Nanobody mutations against a Burkholderiaceae thioesterase domain-containing protein

The starting design was a 122-residue nanobody that laid its CDR3 along a strand of the target, a thioesterase domain-containing protein from Burkholderiaceae. Nothing here was measured: all structures and outcomes are predictions. Numbering runs sequentially along each chain and follows no antibody scheme.

Target: MLINHTPWFVLHRPRPRATHRLFCFPYAGGGSLLYRSWAFDLPDWLEVVAIEPPGRQTRFAEAALTSLDTMCTALATAAAGLLDKPFGTFGYSLGSVVSIEWTRELARRGLPPPSHAFSAAHRAPHVAPSGPPAHRLSDPELIEWLKAMGGTPAALLSEPEWLGHFLTSLRADLALADGYRVDTPFVLPCGLTVFGGLRDPHVASDALAEWARYSGGPFALHRFDGGHFFLQVWEQEIRNRVVAALTDPT

Starting nanobody: QWQLVESGGGLVQAGGSLRLSCTASGFTSGIRFSGWYRQTAGNEREWVAFIFSDGRTDYADSVKGRFTISRDNAKNTVYLQMNSLKPEDTAVYYCATLVTRRGPIITDLEYWGQGTPVTVSS

Co-folded model of the target and the binder:
Amino acid sequence: MLINHTPWFVLHRPRPRATHRLFCFPYAGGGSLLYRSWAFDLPDWLEVVAIEPPGRQTRFAEAALTSLDTMCTALATAAAGLLDKPFGTFGYSLGSVVSIEWTRELARRGLPPPSHAFSAAHRAPHVAPSGPPAHRLSDPELIEWLKAMGGTPAALLSEPEWLGHFLTSLRADLALADGYRVDTPFVLPCGLTVFGGLRDPHVASDALAEWARYSGGPFALHRFDGGHFFLQVWEQEIRNRVVAALTDPT
Amino acid sequence: QWQLVESGGGLVQAGGSLRLSCTASGFTSGIRFSGWYRQTAGNEREWVAFIFSDGRTDYADSVKGRFTISRDNAKNTVYLQMNSLKPEDTAVYYCATLVTRRGPIITDLEYWGQGTPVTVSS
């Protein structure tokens, strides 16, 4: 049986003959749809497994989680049957925190590690977070934060019922990483590729470069002309680098 | 092409000292930081010491007070002075350097040396 019936993982395009999987973790407030195009645009040997957190889309009736430990524990349990192939992890912004801590939870359980990790738009875990916690922003401030993210259609931001539910889920996700900081860098069981925007006001260049201390294999950092939401502008270049890292592990 | 050449490893008695060197060639500029990792057979690599372009240093708890990292920018060389060596310091030591390549997409790549074995006997 190759298919898991769990709400945590969405396969927009199942690829039974794929040799690798890529587990894709959304930014705060996002879900599996962020990675739908990746499931179709990545090569047929790479099956995209998109994470769907509680409190949105198919899981809208579930309460959103506010505990990183709870989320990583649930993800590790739900991954049964999906770690039978080599896999990578891709985390964007908050998704970087979840994916890296999920990797550590897999190690604690003696489960297979990823062959390569990808982190986008997030400081290295030992670097102090900048600015006040985003989950404490007012609704108008949070809406402006969403507009700067660029991932939410403007028409949906004008829908009162959707916006109310979305802001609730967004705050819960932002709270997951509240106070997240490690004291001392740790070394991942694999190589690491990091992506950043040159004009990202929330993540400094040095905070991205500090990720090199976490790589257990090849390391690269790629910085693109863009802000925090550079992914959408540079998606093909980022996908090319994901593919390259998973096909050339040396 | 960018290359890192490590030297200075070998066999030493417990309590002794070694100085590891890592010389970068093919580089003209762009070094963000350099550092040392070590690895024993069957284990994951662990970081040991790092030196940044602004001169800041950081050390793993297991080596603080015994190891010193330093840099000679004129020679593009990073040194790891290892004092008061213990049998548990036995490992292959790898130099790593993060180098910026400018272009439309700015890329930082981490280059690794081949490793230099260090054996500390009791």

In CDR3, Ile106, Asp108 and Glu110 made backbone hydrogen bonds with target Arg223, Leu221 and Phe219, respectively. CDR1 and CDR2 met the neighbouring helical stretch, from target Asp206 to Arg213, while framework Trp47 rested against target Thr184 and Pro185.

The first mutant, E110L in CDR3, was predicted to bind far better and became the parent sequence, the base for further mutations. Leucine kept the glutamate's backbone hydrogen bond and packing with target Phe219, so the contacts alone did not explain the gain. A hydrophobic side chain probably suited the aromatic ring better than a carboxylate, which is costly to remove from water.

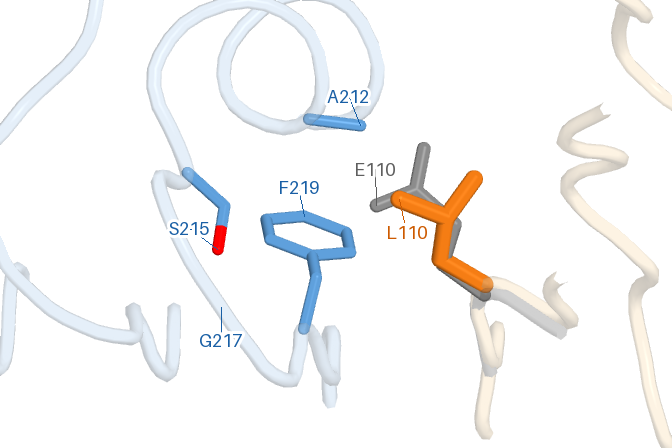
Binder E110L beside target Ala212 and Phe219, with the old side chain gray, the new one orange and target residues blue. Dashes in these pictures mark polar contacts in a single prediction; the description keeps to bonds found in a majority of the models.

I105A, also in CDR3, was predicted to bind worse. Isoleucine had lain against target His222, Phe224, Trp234 and Glu237, whereas alanine reached only Phe224, apparently leaving a largely aromatic patch uncovered.

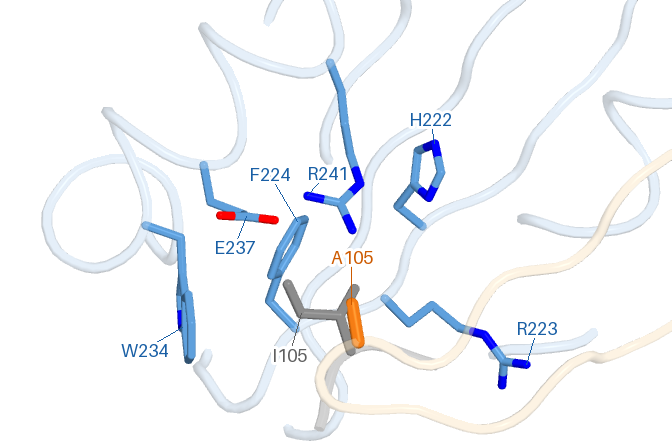
Binder I105A with target His222, Phe224, Trp234 and Glu237.

Predicted binding was also worse with I105T. Threonine is branched like isoleucine but shorter and polar, and it retained only target Phe224. Binder Thr107 stopped packing against target His222 as well, so branching alone seemed insufficient.

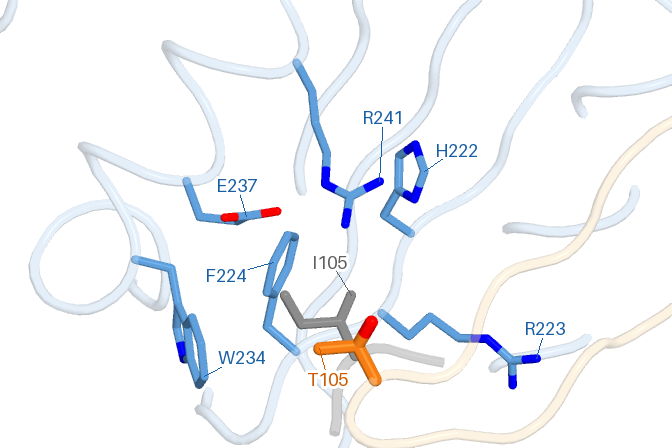
Binder I105T near target His222, Phe224 and Trp234.

A mutant combining R56K in CDR2 with L98Y, D108L and L109M in CDR3 was predicted to bind far worse. It could not be placed reliably on the target, leaving its contacts unknown. In the parent sequence, Leu98 had nestled among target Ala209, Ala212 and Phe219, and Asp108 had formed a salt bridge with target Arg223. Crowding by tyrosine and removal of the acid were plausible causes, though neither was isolated.

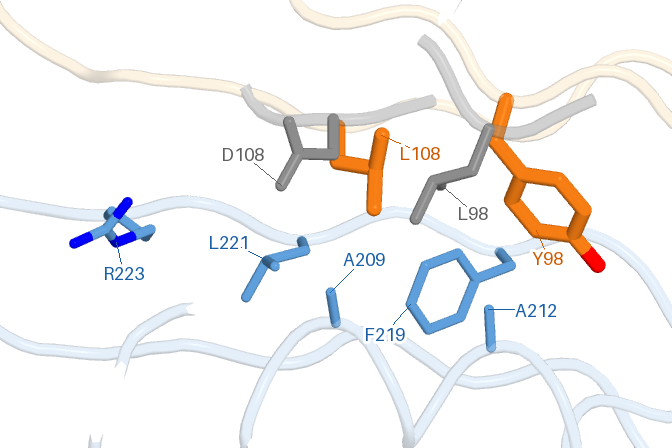
Binder D108L and L98Y with target Ala209, Ala212, Phe219 and Arg223.

On its own, L98Q gave worse predicted binding. Glutamine stayed against target Ala209 but lost Ala212 and Phe219, suggesting that a polar amide was a poor match for this nonpolar surface. Binder Arg32 also traded its hydrogen bond to target Ser205 for contact with Ala209.

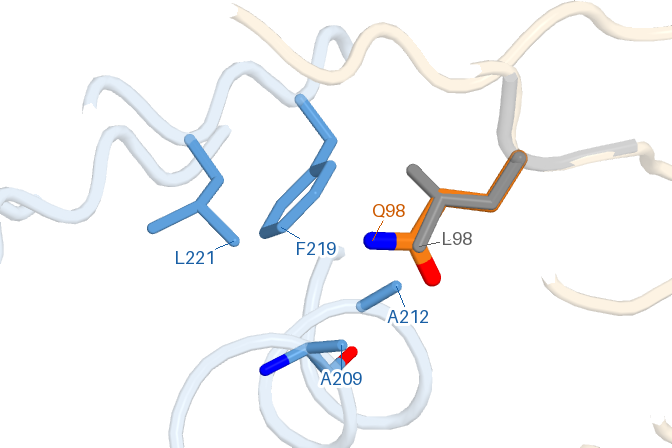
Binder L98Q among target Ala209, Ala212 and Phe219.

Together, S29V and R32D in CDR1 and I105G and L109K in CDR3 were predicted to make binding far worse. Asp32 lost the arginine's hydrogen bond to target Ser205 and salt bridge to Asp206, while Gly105 only grazed target Arg223 and Phe224. Position 29 had no lasting contact before or after. New links from binder Lys109 to the target Thr250 backbone, and from binder Arg56 to target Glu210, evidently did not compensate.

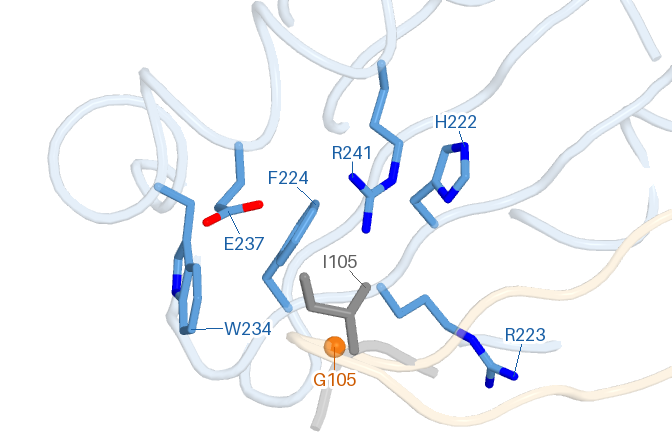
Binder I105G with target His222, Arg223, Phe224 and Trp234.

The mutant carrying S29G, R32Q, R101E and L109K was predicted to bind worse. Neutral Gln32 gave up the bonds to target Ser205 and Asp206, Lys109 merely brushed target Ala220 where leucine had packed, and binder Ile105 lost target Trp234. Positions 29 and 101 had no stable partner in either form, which made the other mutations the likelier causes.

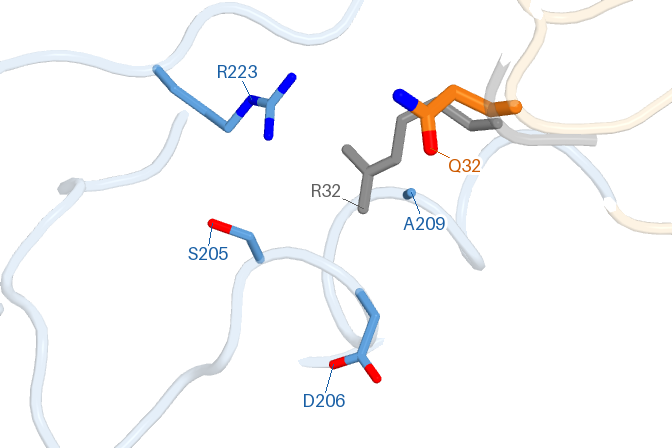
Binder R32Q near target Ser205, Asp206 and Arg223.

With I105M, the nanobody was predicted to bind worse. Methionine retained target His222, Phe224 and Glu237, and reached Arg241 in place of Trp234. Hydrophobic length was apparently not enough; the tryptophan contact or isoleucine's more rigid shape may have mattered.

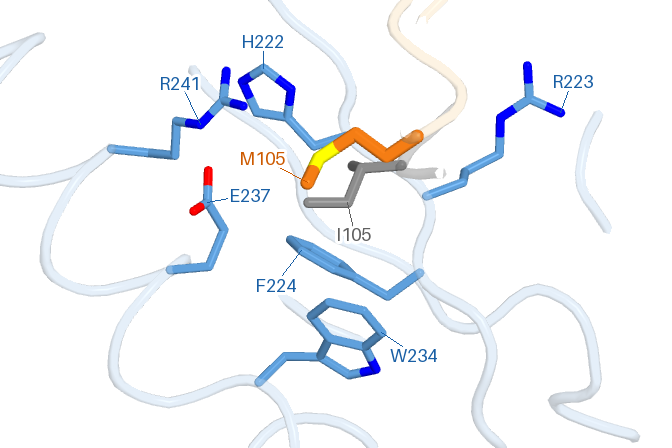
Binder I105M with target Phe224, Trp234, Glu237 and Arg241.

F52Y in CDR2 was predicted to bind better, and joined E110L in the parent sequence. Phenylalanine had simply rested against target Glu210 and Arg213. Tyrosine hydrogen-bonded to both while still packing against Glu210, so its hydroxyl probably supplied a polar partner for this charged helix face. Binder Arg32, Phe33 and Trp47 also gained contact with target Ala209, Arg213 and Val187, respectively.

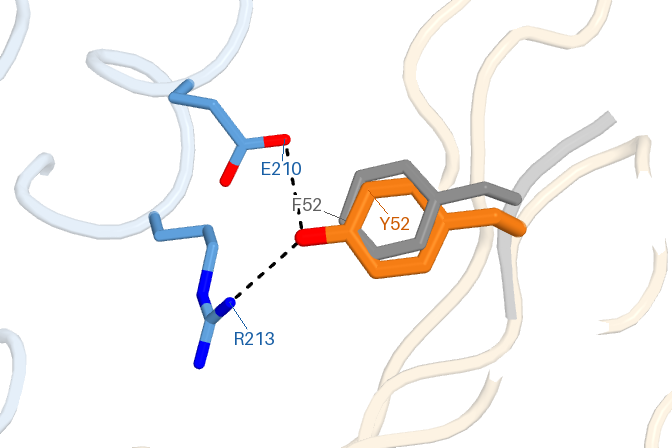
Binder F52Y beside target Glu210 and Arg213.

The charge reversal D108R was predicted to bind far worse, and no dependable model of the complex emerged. Aspartate had paired with target Arg223 from the middle of the CDR3 strand, and an arginine there would be expected to repel that partner.

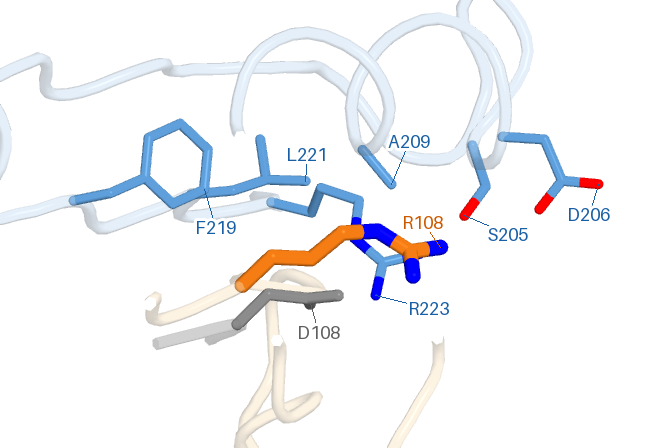
Binder D108R, overlaid on the parent sequence's pose, with target Leu221 and Arg223.

D108W likewise led to far worse predicted binding. Tryptophan preserved the backbone bond and packing with target Leu221 and added Ala209, but could not form the salt bridge. Binder Arg32 also lost target Ser205 and Ala209. Extra nonpolar surface seemed no substitute for the negative charge.

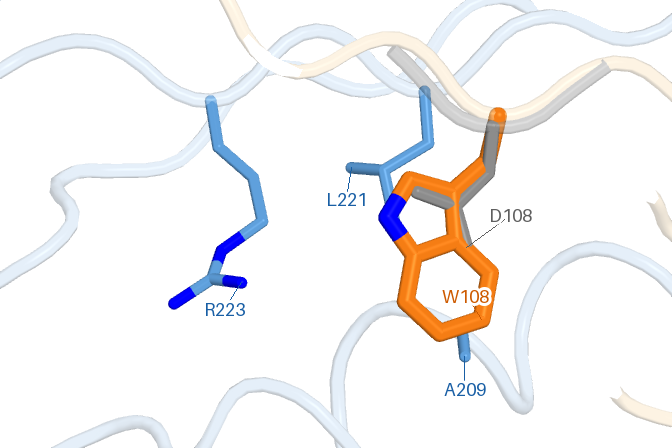
Binder D108W with target Ala209, Leu221 and Arg223.

Combining Y52R, L98M, D108K and L109V produced a mutant predicted to bind far worse. Arg52 formed a salt bridge with target Glu210 but sat near the positive Arg213, and Lys108 faced a similar conflict with target Arg223. Met98 kept only target Phe219, Val109 scarcely met target Ala220, and binder Arg32 lost its bridge to target Asp206. The result fitted a need for Asp108 without singling it out.

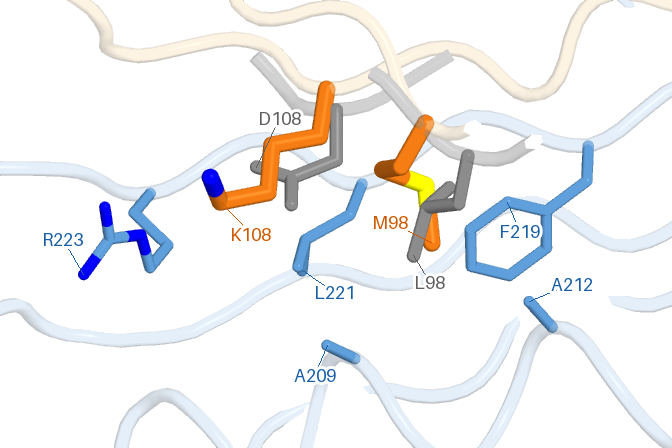
Binder D108K and L98M with target Ala209, Phe219, Leu221 and Arg223.

I105N was predicted to bind worse than the parent sequence, in which isoleucine touched target His222, Phe224 and Trp234. Asparagine held only Phe224, probably being too short and polar to cover the rings. Binder Arg32 and Trp47 also shed contacts.

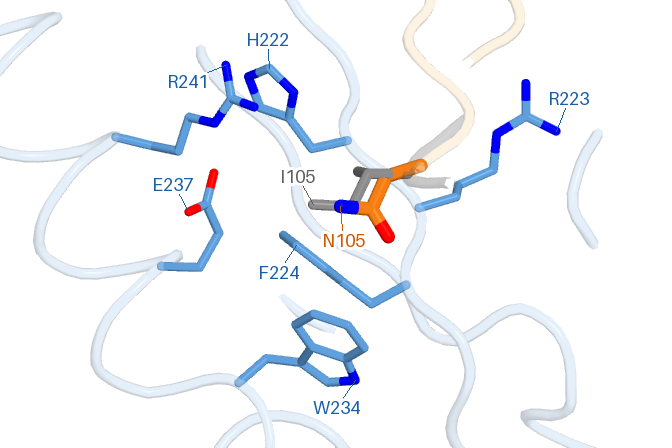
Binder I105N beside target His222, Phe224 and Trp234.

For R32K, F50S, L109I and L110V together, predicted binding was far worse. Lys32 lost target Ser205, Asp206 and Ala209 yet remained near the like charge of Arg223. Ser50 in CDR2 hardly reached target Arg213, against which phenylalanine had packed, and Ile109 only skimmed target Ala220. Val110 kept its hold on target Phe219, but binder Trp47 lost its hydrogen bond to the target Pro185 backbone. Several losses may have added up.

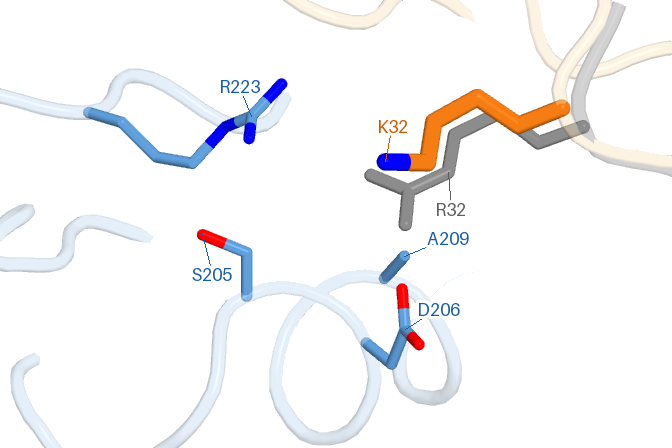
Binder R32K with target Ser205, Asp206, Ala209 and Arg223.

T100I in CDR3 left predicted binding about the same. Either side chain made only glancing contact with target Arg223, and loss of the bond between binder Arg32 and target Ser205 carried no evident cost.

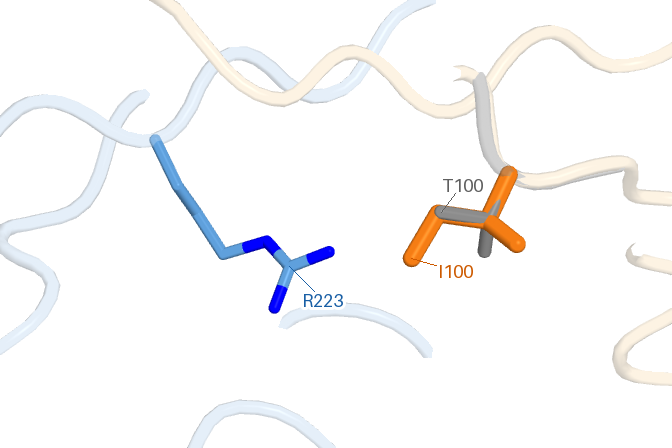
Binder T100I near target Arg223.

The polar alternative T100Q was also predicted to bind about as well as the parent sequence, which kept its threonine. Glutamine stayed at the fringe of target Arg223, while binder Arg32 slipped off target Ala209. Position 100 seemed too peripheral for either mutation to matter.

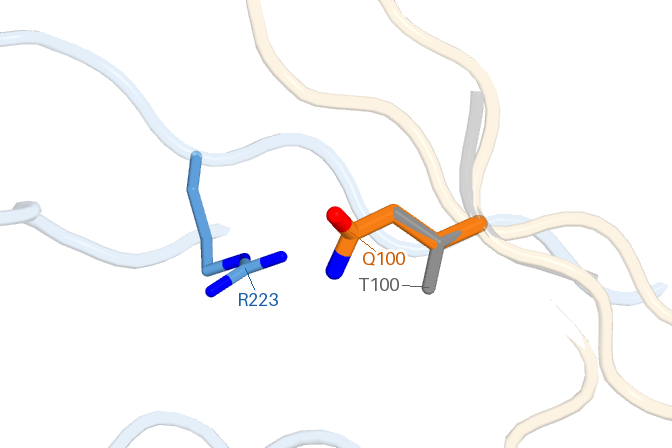
Binder T100Q beside target Arg223.

The mutant with F33D, I105A, T107D and L109Y was predicted to bind better and became the parent sequence. Asp107 kept the threonine's hydrogen bond and packing with target His222 and added a salt bridge to Arg241. Tyr109 covered target His222 as well as Ala220. In CDR1, Asp33 touched target Ala209 where phenylalanine had met Ala212 and Arg213, and in CDR3 Ala105 again reached only target Phe224.

The pose shifted too: binder Arg56 gained a salt bridge with target Glu210, while binder Arg32 let go of target Ser205, Asp206 and Ala209. Since I105A alone had been unfavorable, the other mutations or the altered pose presumably offset it, but no single mutation could be credited.

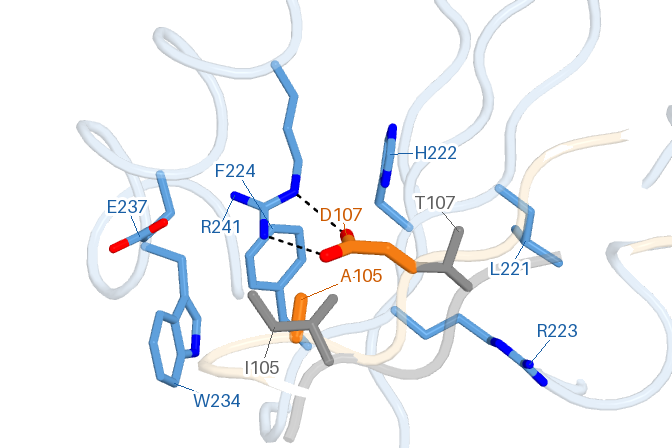
Binder I105A and T107D with target His222, Phe224, Trp234 and Arg241.

That mutant was the best design overall and was predicted to bind far better than the start. It carried F33D, F52Y, I105A, T107D, L109Y and E110L.

Final nanobody: QWQLVESGGGLVQAGGSLRLSCTASGFTSGIRDSGWYRQTAGNEREWVAFIYSDGRTDYADSVKGRFTISRDNAKNTVYLQMNSLKPEDTAVYYCATLVTRRGPAIDDYLYWGQGTPVTVSS

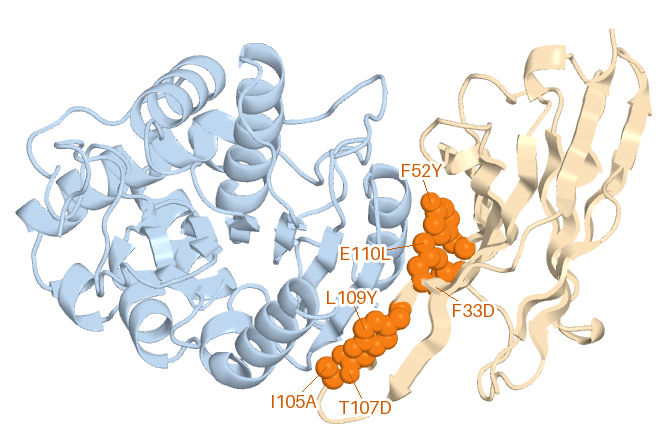
The final complex, with the target pale blue, the binder pale orange and side chains that differ from the start as orange spheres.

The predictions favored a binder whose CDR3 paired with the target strand from Phe219 to Arg223 through the backbone of binder positions 106, 108 and 110. The clearest side-chain preferences were hydrophobic leucine over glutamate at 110, against target Phe219, and aspartate at 108, opposite target Arg223. Single mutants also supported nonpolar Leu98 beside target Phe219 and the hydroxyl-bearing ring of Tyr52 beside target Glu210. Isoleucine at 105 outperformed every lone replacement, and alanine was carried forward only alongside Asp33, Asp107 and Tyr109, a set best treated as a unit. Position 100 tolerated both substitutions tried. The predictions argued against a positive or bulky residue at 108, a polar amide at 98, and shortening the side chain at 105 without compensating contacts elsewhere.